Reshaping a nanobody against an anti-sigma factor antagonist

The surface this nanobody covers is a mostly helical patch on an anti-sigma factor antagonist from Oscillatoriales. Greasy side chains lie among small serines there, with positively charged arginines close by.

Target sequence: MYASITDRGLVTVIRPRGEINASNAAAFQDQLTDTVASASNSRVVVDMDQVESLDSSGLMALVSGHSLAVRQGCEFGVCSVSPSIRIIFEISQLDRVFKIYGSPADVTAAIA

Starting nanobody: EVQLVESGGGLVQAGGSLRLSCVASGIIDDVGIRAWYRQPPGNERDWVATIVGLLTNYADSVKGRFTVSRDNAKNTLYLQMNSLEPEDTATYYCWDDENQIWGQGTLVTVSS

The structures and effects on binding described here are a model's plausible guesses, and none has been measured. Residues are numbered sequentially along each chain, not by an antibody scheme. In each round a script mutates the current lead, the best design so far, which at first is the starting nanobody.

Round one tries D30E in the binder's CDR1 loop, where Asp30 forms a salt bridge with the target's Arg96. The predicted interface is about as good as the current lead's, and the lead stays. The longer Glu30 hardly reaches Arg96, which suggests that this bridge can slacken at little cost, at least while the negative charge remains.

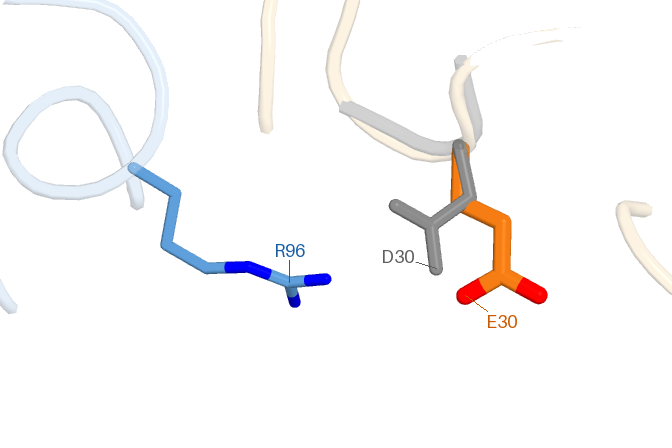
D30E beside the target's Arg96, with the old side chain gray, the new one orange and target residues blue. Each close-up shows one of several predicted models, with close polar atoms joined by dashes; the discussion ignores those that don't recur across predictions.

Round two combines V31T and I33L in CDR1 with L54G in CDR2. Val31 rests on the target's Arg96 and Val97, and Ile33 on its Val63 and Ser67. Leu54 lies against the target's Ser92 and Gln93, with a backbone-to-backbone hydrogen bond to Ser92. Swapped into the current lead, the trio is predicted to impair binding and is dropped. The model cannot place it confidently. Lost hydrophobic surface at 31 or 54 may be responsible, but the effects cannot be separated.

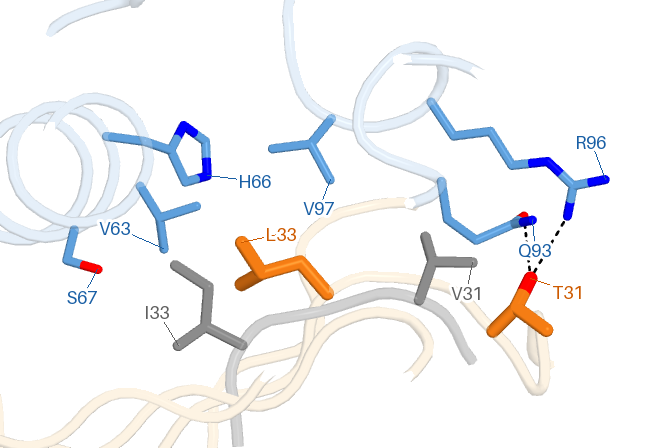
I33L and V31T near the target's Val63, Ser67, Arg96 and Val97.

Round three makes D97T in CDR3, where Asp97 hydrogen-bonds to the target's Ser67. The short version: likely much worse binding, so Asp97 stays. No reliable pose emerges. Threonine can also form hydrogen bonds, but it is branched and uncharged, so the aspartate's shape or charge probably matters.

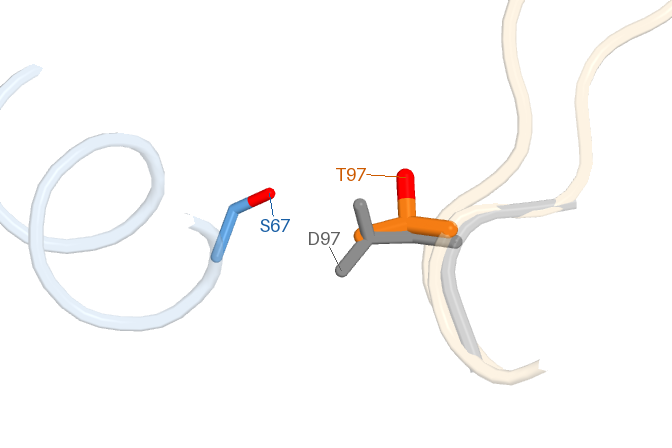
D97T laid onto the earlier pose, beside the target's Ser67.

Round four tries N57S in CDR2, where Asn57 leans on the target's Met60. The modelled grip tightens, and this variant becomes the current lead. Ser57 leans on the same methionine, so the contacts do not explain the gain.

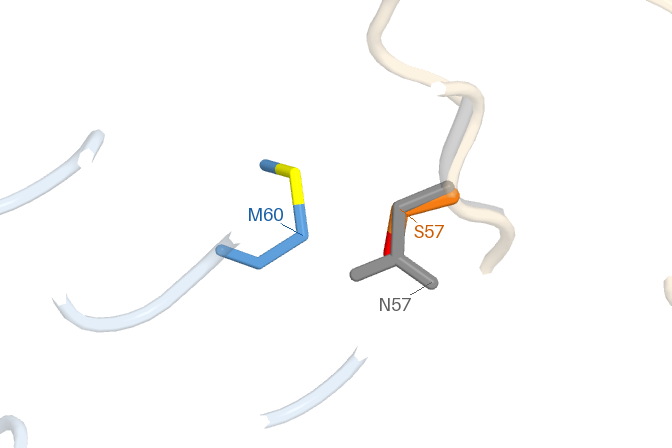
N57S beside the target's Met60.

Round five brings G53L, L55E and D97Y. Gly53 grazes the target's Ser92 and Gln93, while Leu55 sits on its Ser56, Leu59 and Met60. In this lead, Asp97 both bonds to the target's Ser67 and forms a salt bridge with its Arg71. The variant is predicted to lower affinity sharply and is discarded. It has no dependable pose. Crowding at 53, a charge against greasy residues at 55 and the lost bridge are all plausible causes.

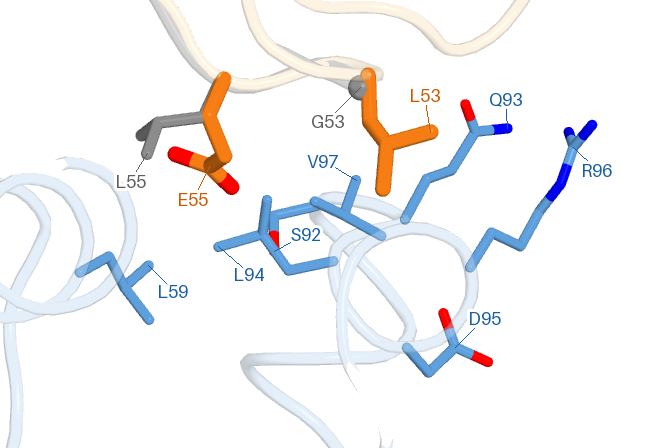
L55E and G53L laid onto the earlier pose, near the target's Leu59, Ser92, Gln93 and Leu94.

Round six combines D30E, V52E and D97L. Asp30 pairs with the target's Arg96, Asp97 with its Ser67 and Arg71, and CDR2's Val52 nestles against its Val63, Leu94 and Val97. This variant is expected to be a far weaker binder than the current lead, which stands. Its placement is uncertain. Since D30E was tolerated alone, suspicion falls on burying a charge at 52 or removing one at 97.

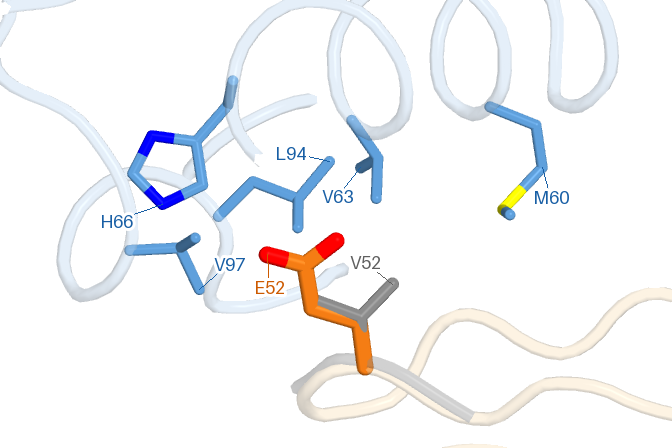
V52E laid onto the earlier pose, among the target's Val63, Leu94 and Val97.

Round seven tries D30L, L54V and L55F. Asp30 bridges to the target's Arg96, Leu54 holds its Ser92 and Gln93, and Leu55 covers its Ser56, Leu59 and Met60. The predicted interface is far worse than the current lead's, so none is kept.

Leu30 finds no steady partner, Val54 keeps the old contacts, and Phe55 spreads over the target's Leu59, Met60, Val63, Ser92 and Leu94. The binder shifts: Asp97 meets the target's Val70, but Ile33 leaves its Val63 and Ser67, and Thr50 leaves its Met60. The ring's wider reach apparently cannot make up for the losses elsewhere.

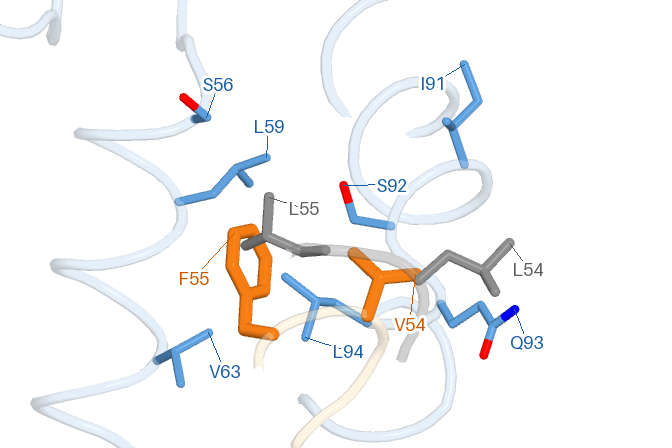
L55F and L54V near the target's Leu59, Val63, Ser92, Gln93 and Leu94.

Round eight makes I33L, T56L and S57D. Ile33 touches the target's Val63 and Ser67, the binder's Thr56 has no steady contact, and Ser57 touches the target's Met60. Together they leave predicted binding about the same, and the lead is unchanged. Leu33 only brushes Val63, Leu56 stays unengaged, and Asp57 remains on Met60, which the binder's Thr50 loses. Either the lost packing matters little or something offsets it.

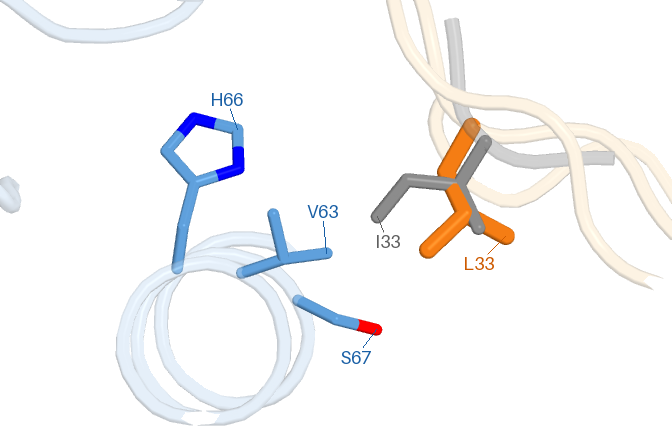
I33L near the target's Val63, His66 and Ser67.

Round nine tries L55G alone, removing the side chain that covers the target's Ser56, Leu59 and Met60. In short, binding is likely much worse, and the mutation is set aside. The model finds no convincing pose. With the rest of this lead unchanged, the leucine seems to be a necessary hydrophobic anchor.

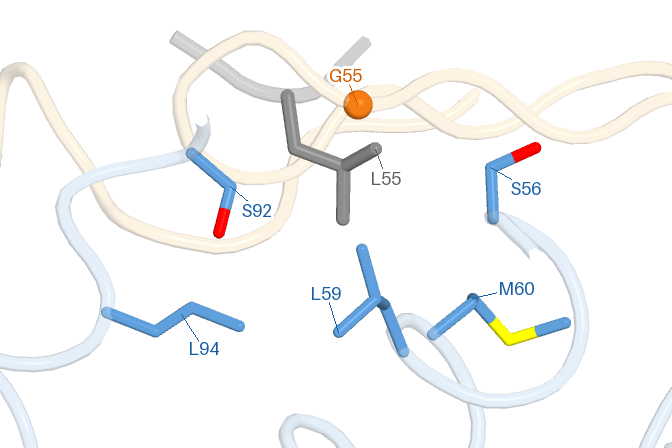
L55G near the target's Ser56, Leu59 and Met60.

Round ten isolates V31T, at the valine that rests on the target's Arg96 and Val97. The predicted grip loosens greatly, so Val31 stays. Again there is no trustworthy pose. Threonine is nearly valine's shape, with a hydroxyl in place of a methyl, so this spot probably needs a nonpolar surface. That could also account for round two.

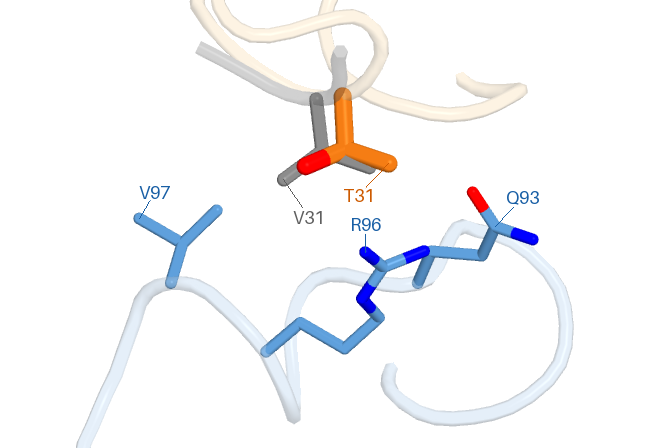
V31T near the target's Gln93, Arg96 and Val97.

Round eleven combines I33L, L55G and S57D. Ile33 lies on the target's Val63 and Ser67, Leu55 on its Ser56, Leu59 and Met60, and Ser57 on Met60 too. The combination is predicted to enhance affinity and becomes the current lead.

The binder settles into a different pose. Leu33 moves to the target's Val70, Gly55 skims its Val63, and Asp57 lies against its Ser64 and Ser67, hydrogen-bonding to Ser64. The binder's Thr50 trades Met60 for packing and a hydrogen bond with Ser67. Framework residue Trp47 gains the target's Arg71 as the binder's Gln100 loses it, and Asp97 gives up its bond to Ser67.

L55G was damaging alone, and the other two made no difference alongside T56L. Perhaps removing the leucine frees the binder to slide, which pays only when its other residues suit the new position.

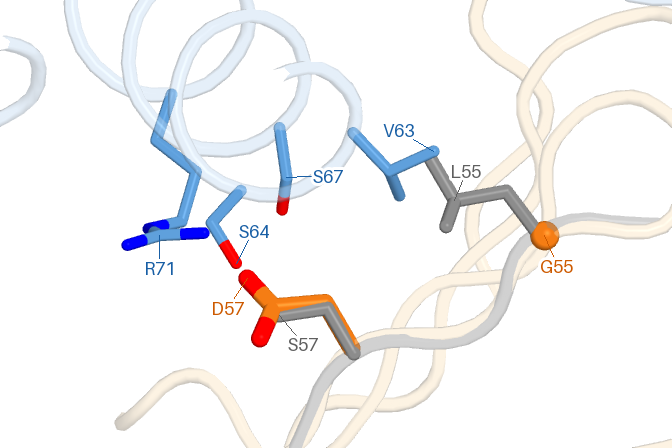
L55G and S57D with the old binder laid onto the new pose, near the target's Val63, Ser64, Ser67 and Arg71.

Round twelve tries W95A in CDR3, where Trp95 only grazes the target's Val70. The variant is expected to bind more weakly than the current lead and is not kept. Ala95 has no steady contact, and the binder's Val31, Leu33 and Val52 lose the target's Gln93, Val70 and Leu94, respectively. The tryptophan probably props up the residues that do the touching.

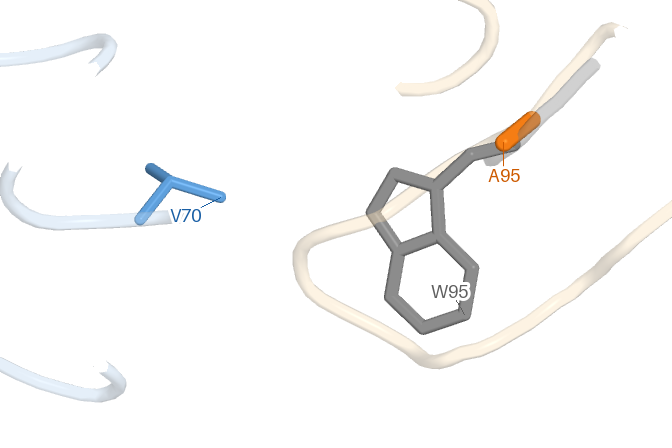
W95A beside the target's Val70.

Round thirteen makes T50N in CDR2, where Thr50 both packs against and hydrogen-bonds to the target's Ser67. The interface is likely worse than the current lead's, so Thr50 stays. Asn50 keeps the bond without the packing. Leu33 picks up Ser67, but Val52 loses the target's Val63. Threonine's compact fit seems to matter beyond its hydrogen bond.

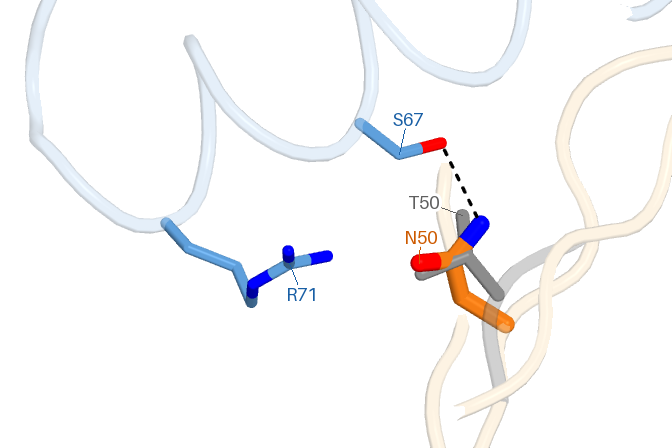
T50N near the target's Ser67 and Arg71.

Round fourteen brings V31H, D57T and D97I. Val31 now touches the target's Gln93, Arg96 and Val97, Asp57 holds its Ser64 and Ser67, and Asp97 rests on its Val70. Put into the current lead, these are predicted to impair binding severely and are dropped. No pose is credible. A polar ring at 31 would fit the trouble seen with V31T, though either lost aspartate could contribute.

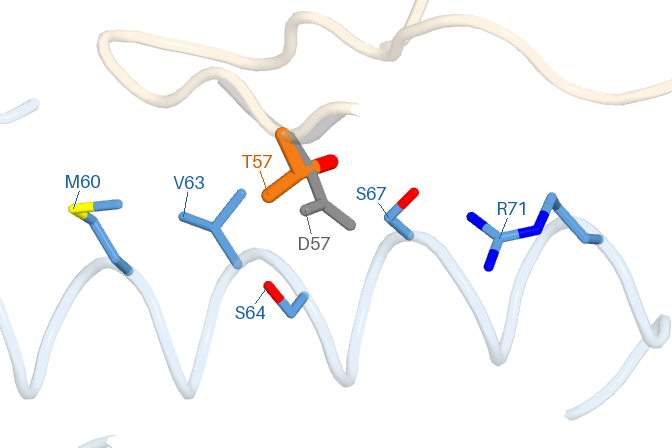
D57T laid onto the earlier pose, near the target's Ser64 and Ser67.

Round fifteen tries L33Q, T50Y and D57Q. Leu33 touches the target's Val70, Thr50 bonds to its Ser67, and Asp57 bonds to its Ser64. The short version is a far poorer binding prediction, and the lead holds. The model cannot settle on a pose. Larger side chains at 50 and 57 may crowd the serines, while glutamine at 33 offers the valine a less greasy partner.

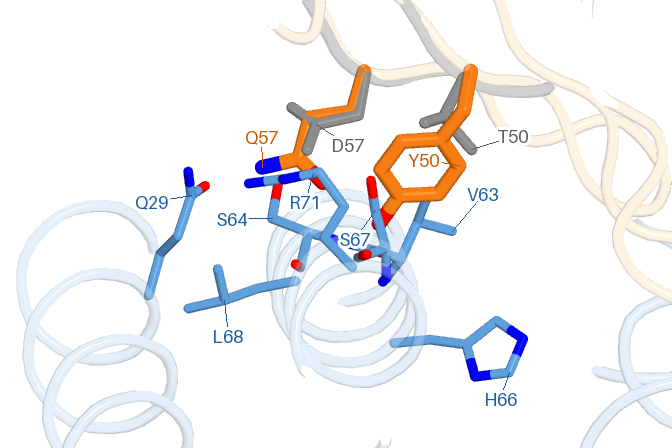
D57Q and T50Y laid onto the earlier pose, near the target's Ser64, Ser67 and Arg71.

Round sixteen combines T50W, D57Q and D97L, replacing the binder's partners for the target's Ser67, Ser64 and Val70, respectively. The computed grip loosens drastically, and all three are discarded. The pose is again unresolved. Like the previous round, this hints at limited room beside the serines, without singling out one mutation.

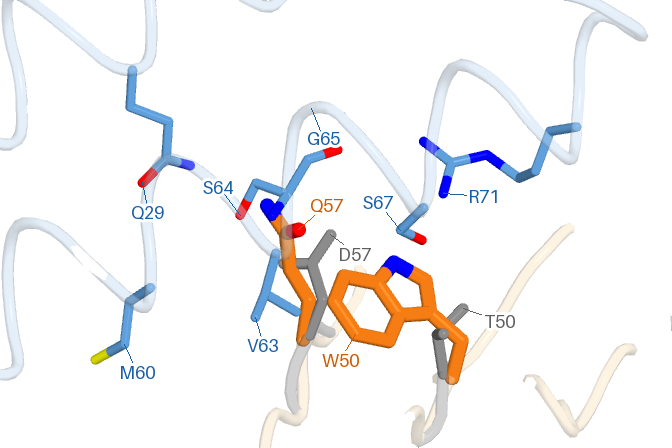
D57Q and T50W laid onto the earlier pose, near the target's Ser64, Ser67 and Arg71.

Round seventeen makes L33Y, at the leucine that touches the target's Val70. The variant is predicted to raise affinity and becomes the current lead. Tyr33 covers both Val70 and Ser67, and Asp57 adds a hydrogen bond to Ser67, although Val52 loses the target's Val63 and Leu94. The broad ring probably fills the space along this helix better than leucine does.

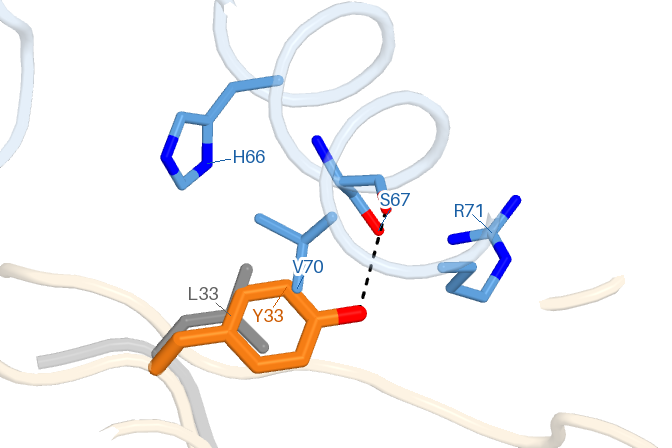
L33Y near the target's His66, Ser67, Val70 and Arg71.

Round eighteen tries D29N, G53A and D97N. CDR1's Asp29 brushes the target's Arg96, Gly53 skims its Ser92, Gln93, Leu94 and Val97, and Asp97 rests on its Val70. This is expected to be a much weaker binder than the current lead and is not kept. It lacks a reliable pose. Small as they are, the changes remove two negative charges facing an arginine-bearing surface and add a methyl where room may be scarce.

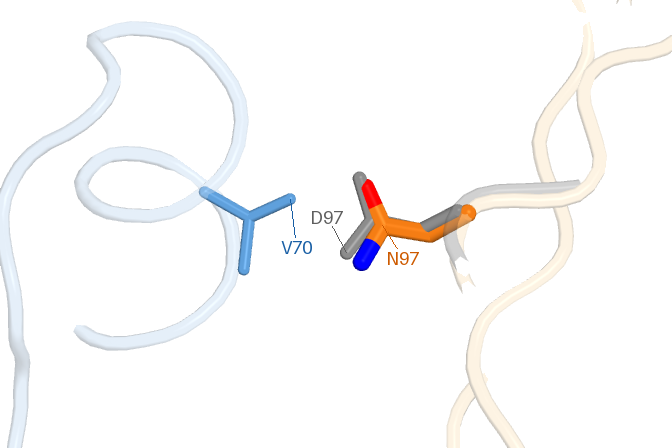
D97N laid onto the earlier pose, beside the target's Val70.

Round nineteen makes G53W alone, at the glycine that skims the target's Ser92 through Leu94 and Val97. The predicted interface is far worse than the current lead's, so Gly53 stays. The model cannot seat the variant with confidence. Every variant replacing this glycine has fared badly, suggesting that the loop needs its small size or backbone freedom.

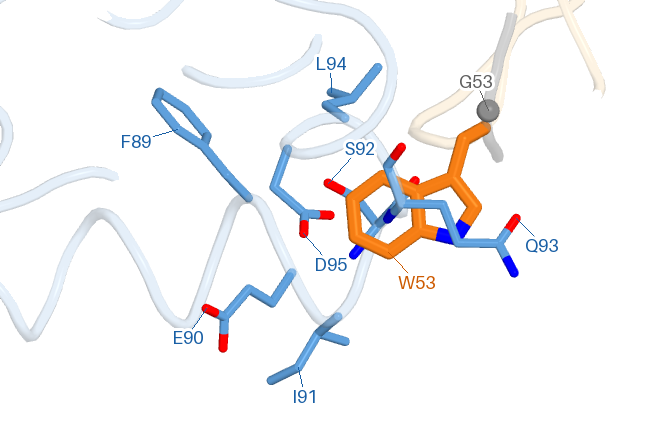
G53W laid onto the earlier pose, near the target's Ile91, Ser92, Gln93 and Leu94.

The best design overall comes from round seventeen and differs from the start by I33Y, L55G and N57D. It is predicted to bind far better than the starting nanobody, with a confidently modelled interface.

Final nanobody: EVQLVESGGGLVQAGGSLRLSCVASGIIDDVGYRAWYRQPPGNERDWVATIVGLGTDYADSVKGRFTVSRDNAKNTLYLQMNSLEPEDTATYYCWDDENQIWGQGTLVTVSS

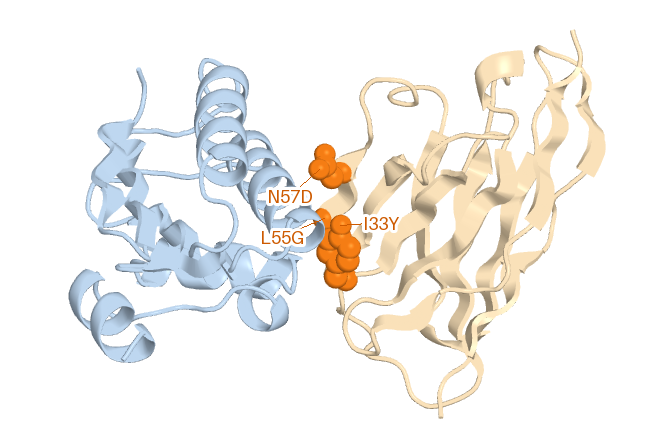
The final complex, with the target pale blue, the binder pale orange and side chains that differ from the start as orange spheres.

So what does this target want? Along the helix bearing its Ser64, Ser67, Val70 and Arg71, the predictions favor short hydrogen-bonding side chains beside broad aromatic ones. The binder's Thr50 and Asp57 bond to the serines, Tyr33 covers Ser67 and Val70, and Trp47 lies against Arg71. Asp97 also rests on Val70, and Trp95 appears to give support from behind.

Around the target's Ser92 through Val97, the predictions favor small nonpolar side chains and a close backbone approach. The binder's Val31 meets Gln93, Arg96 and Val97, while its Val52 touches the target's His66 and Val97. Gly53 leaves room next to Leu54, whose backbone bonds to the target's Ser92, and Asp30 supplies a negative charge for its Arg96.

The predictions argue against polarity at binder position 31, a side chain at 53 and trimming Trp95. They also discourage replacing Asp97, though it was changed alone only in the first pose. Bulk at 50 and 57 and a charge at 52 look risky, but that evidence comes from combined mutations. Position 55 depends on context: the predictions favor leucine in the original pose, and glycine only together with the changes at 33 and 57 that accompany the new one.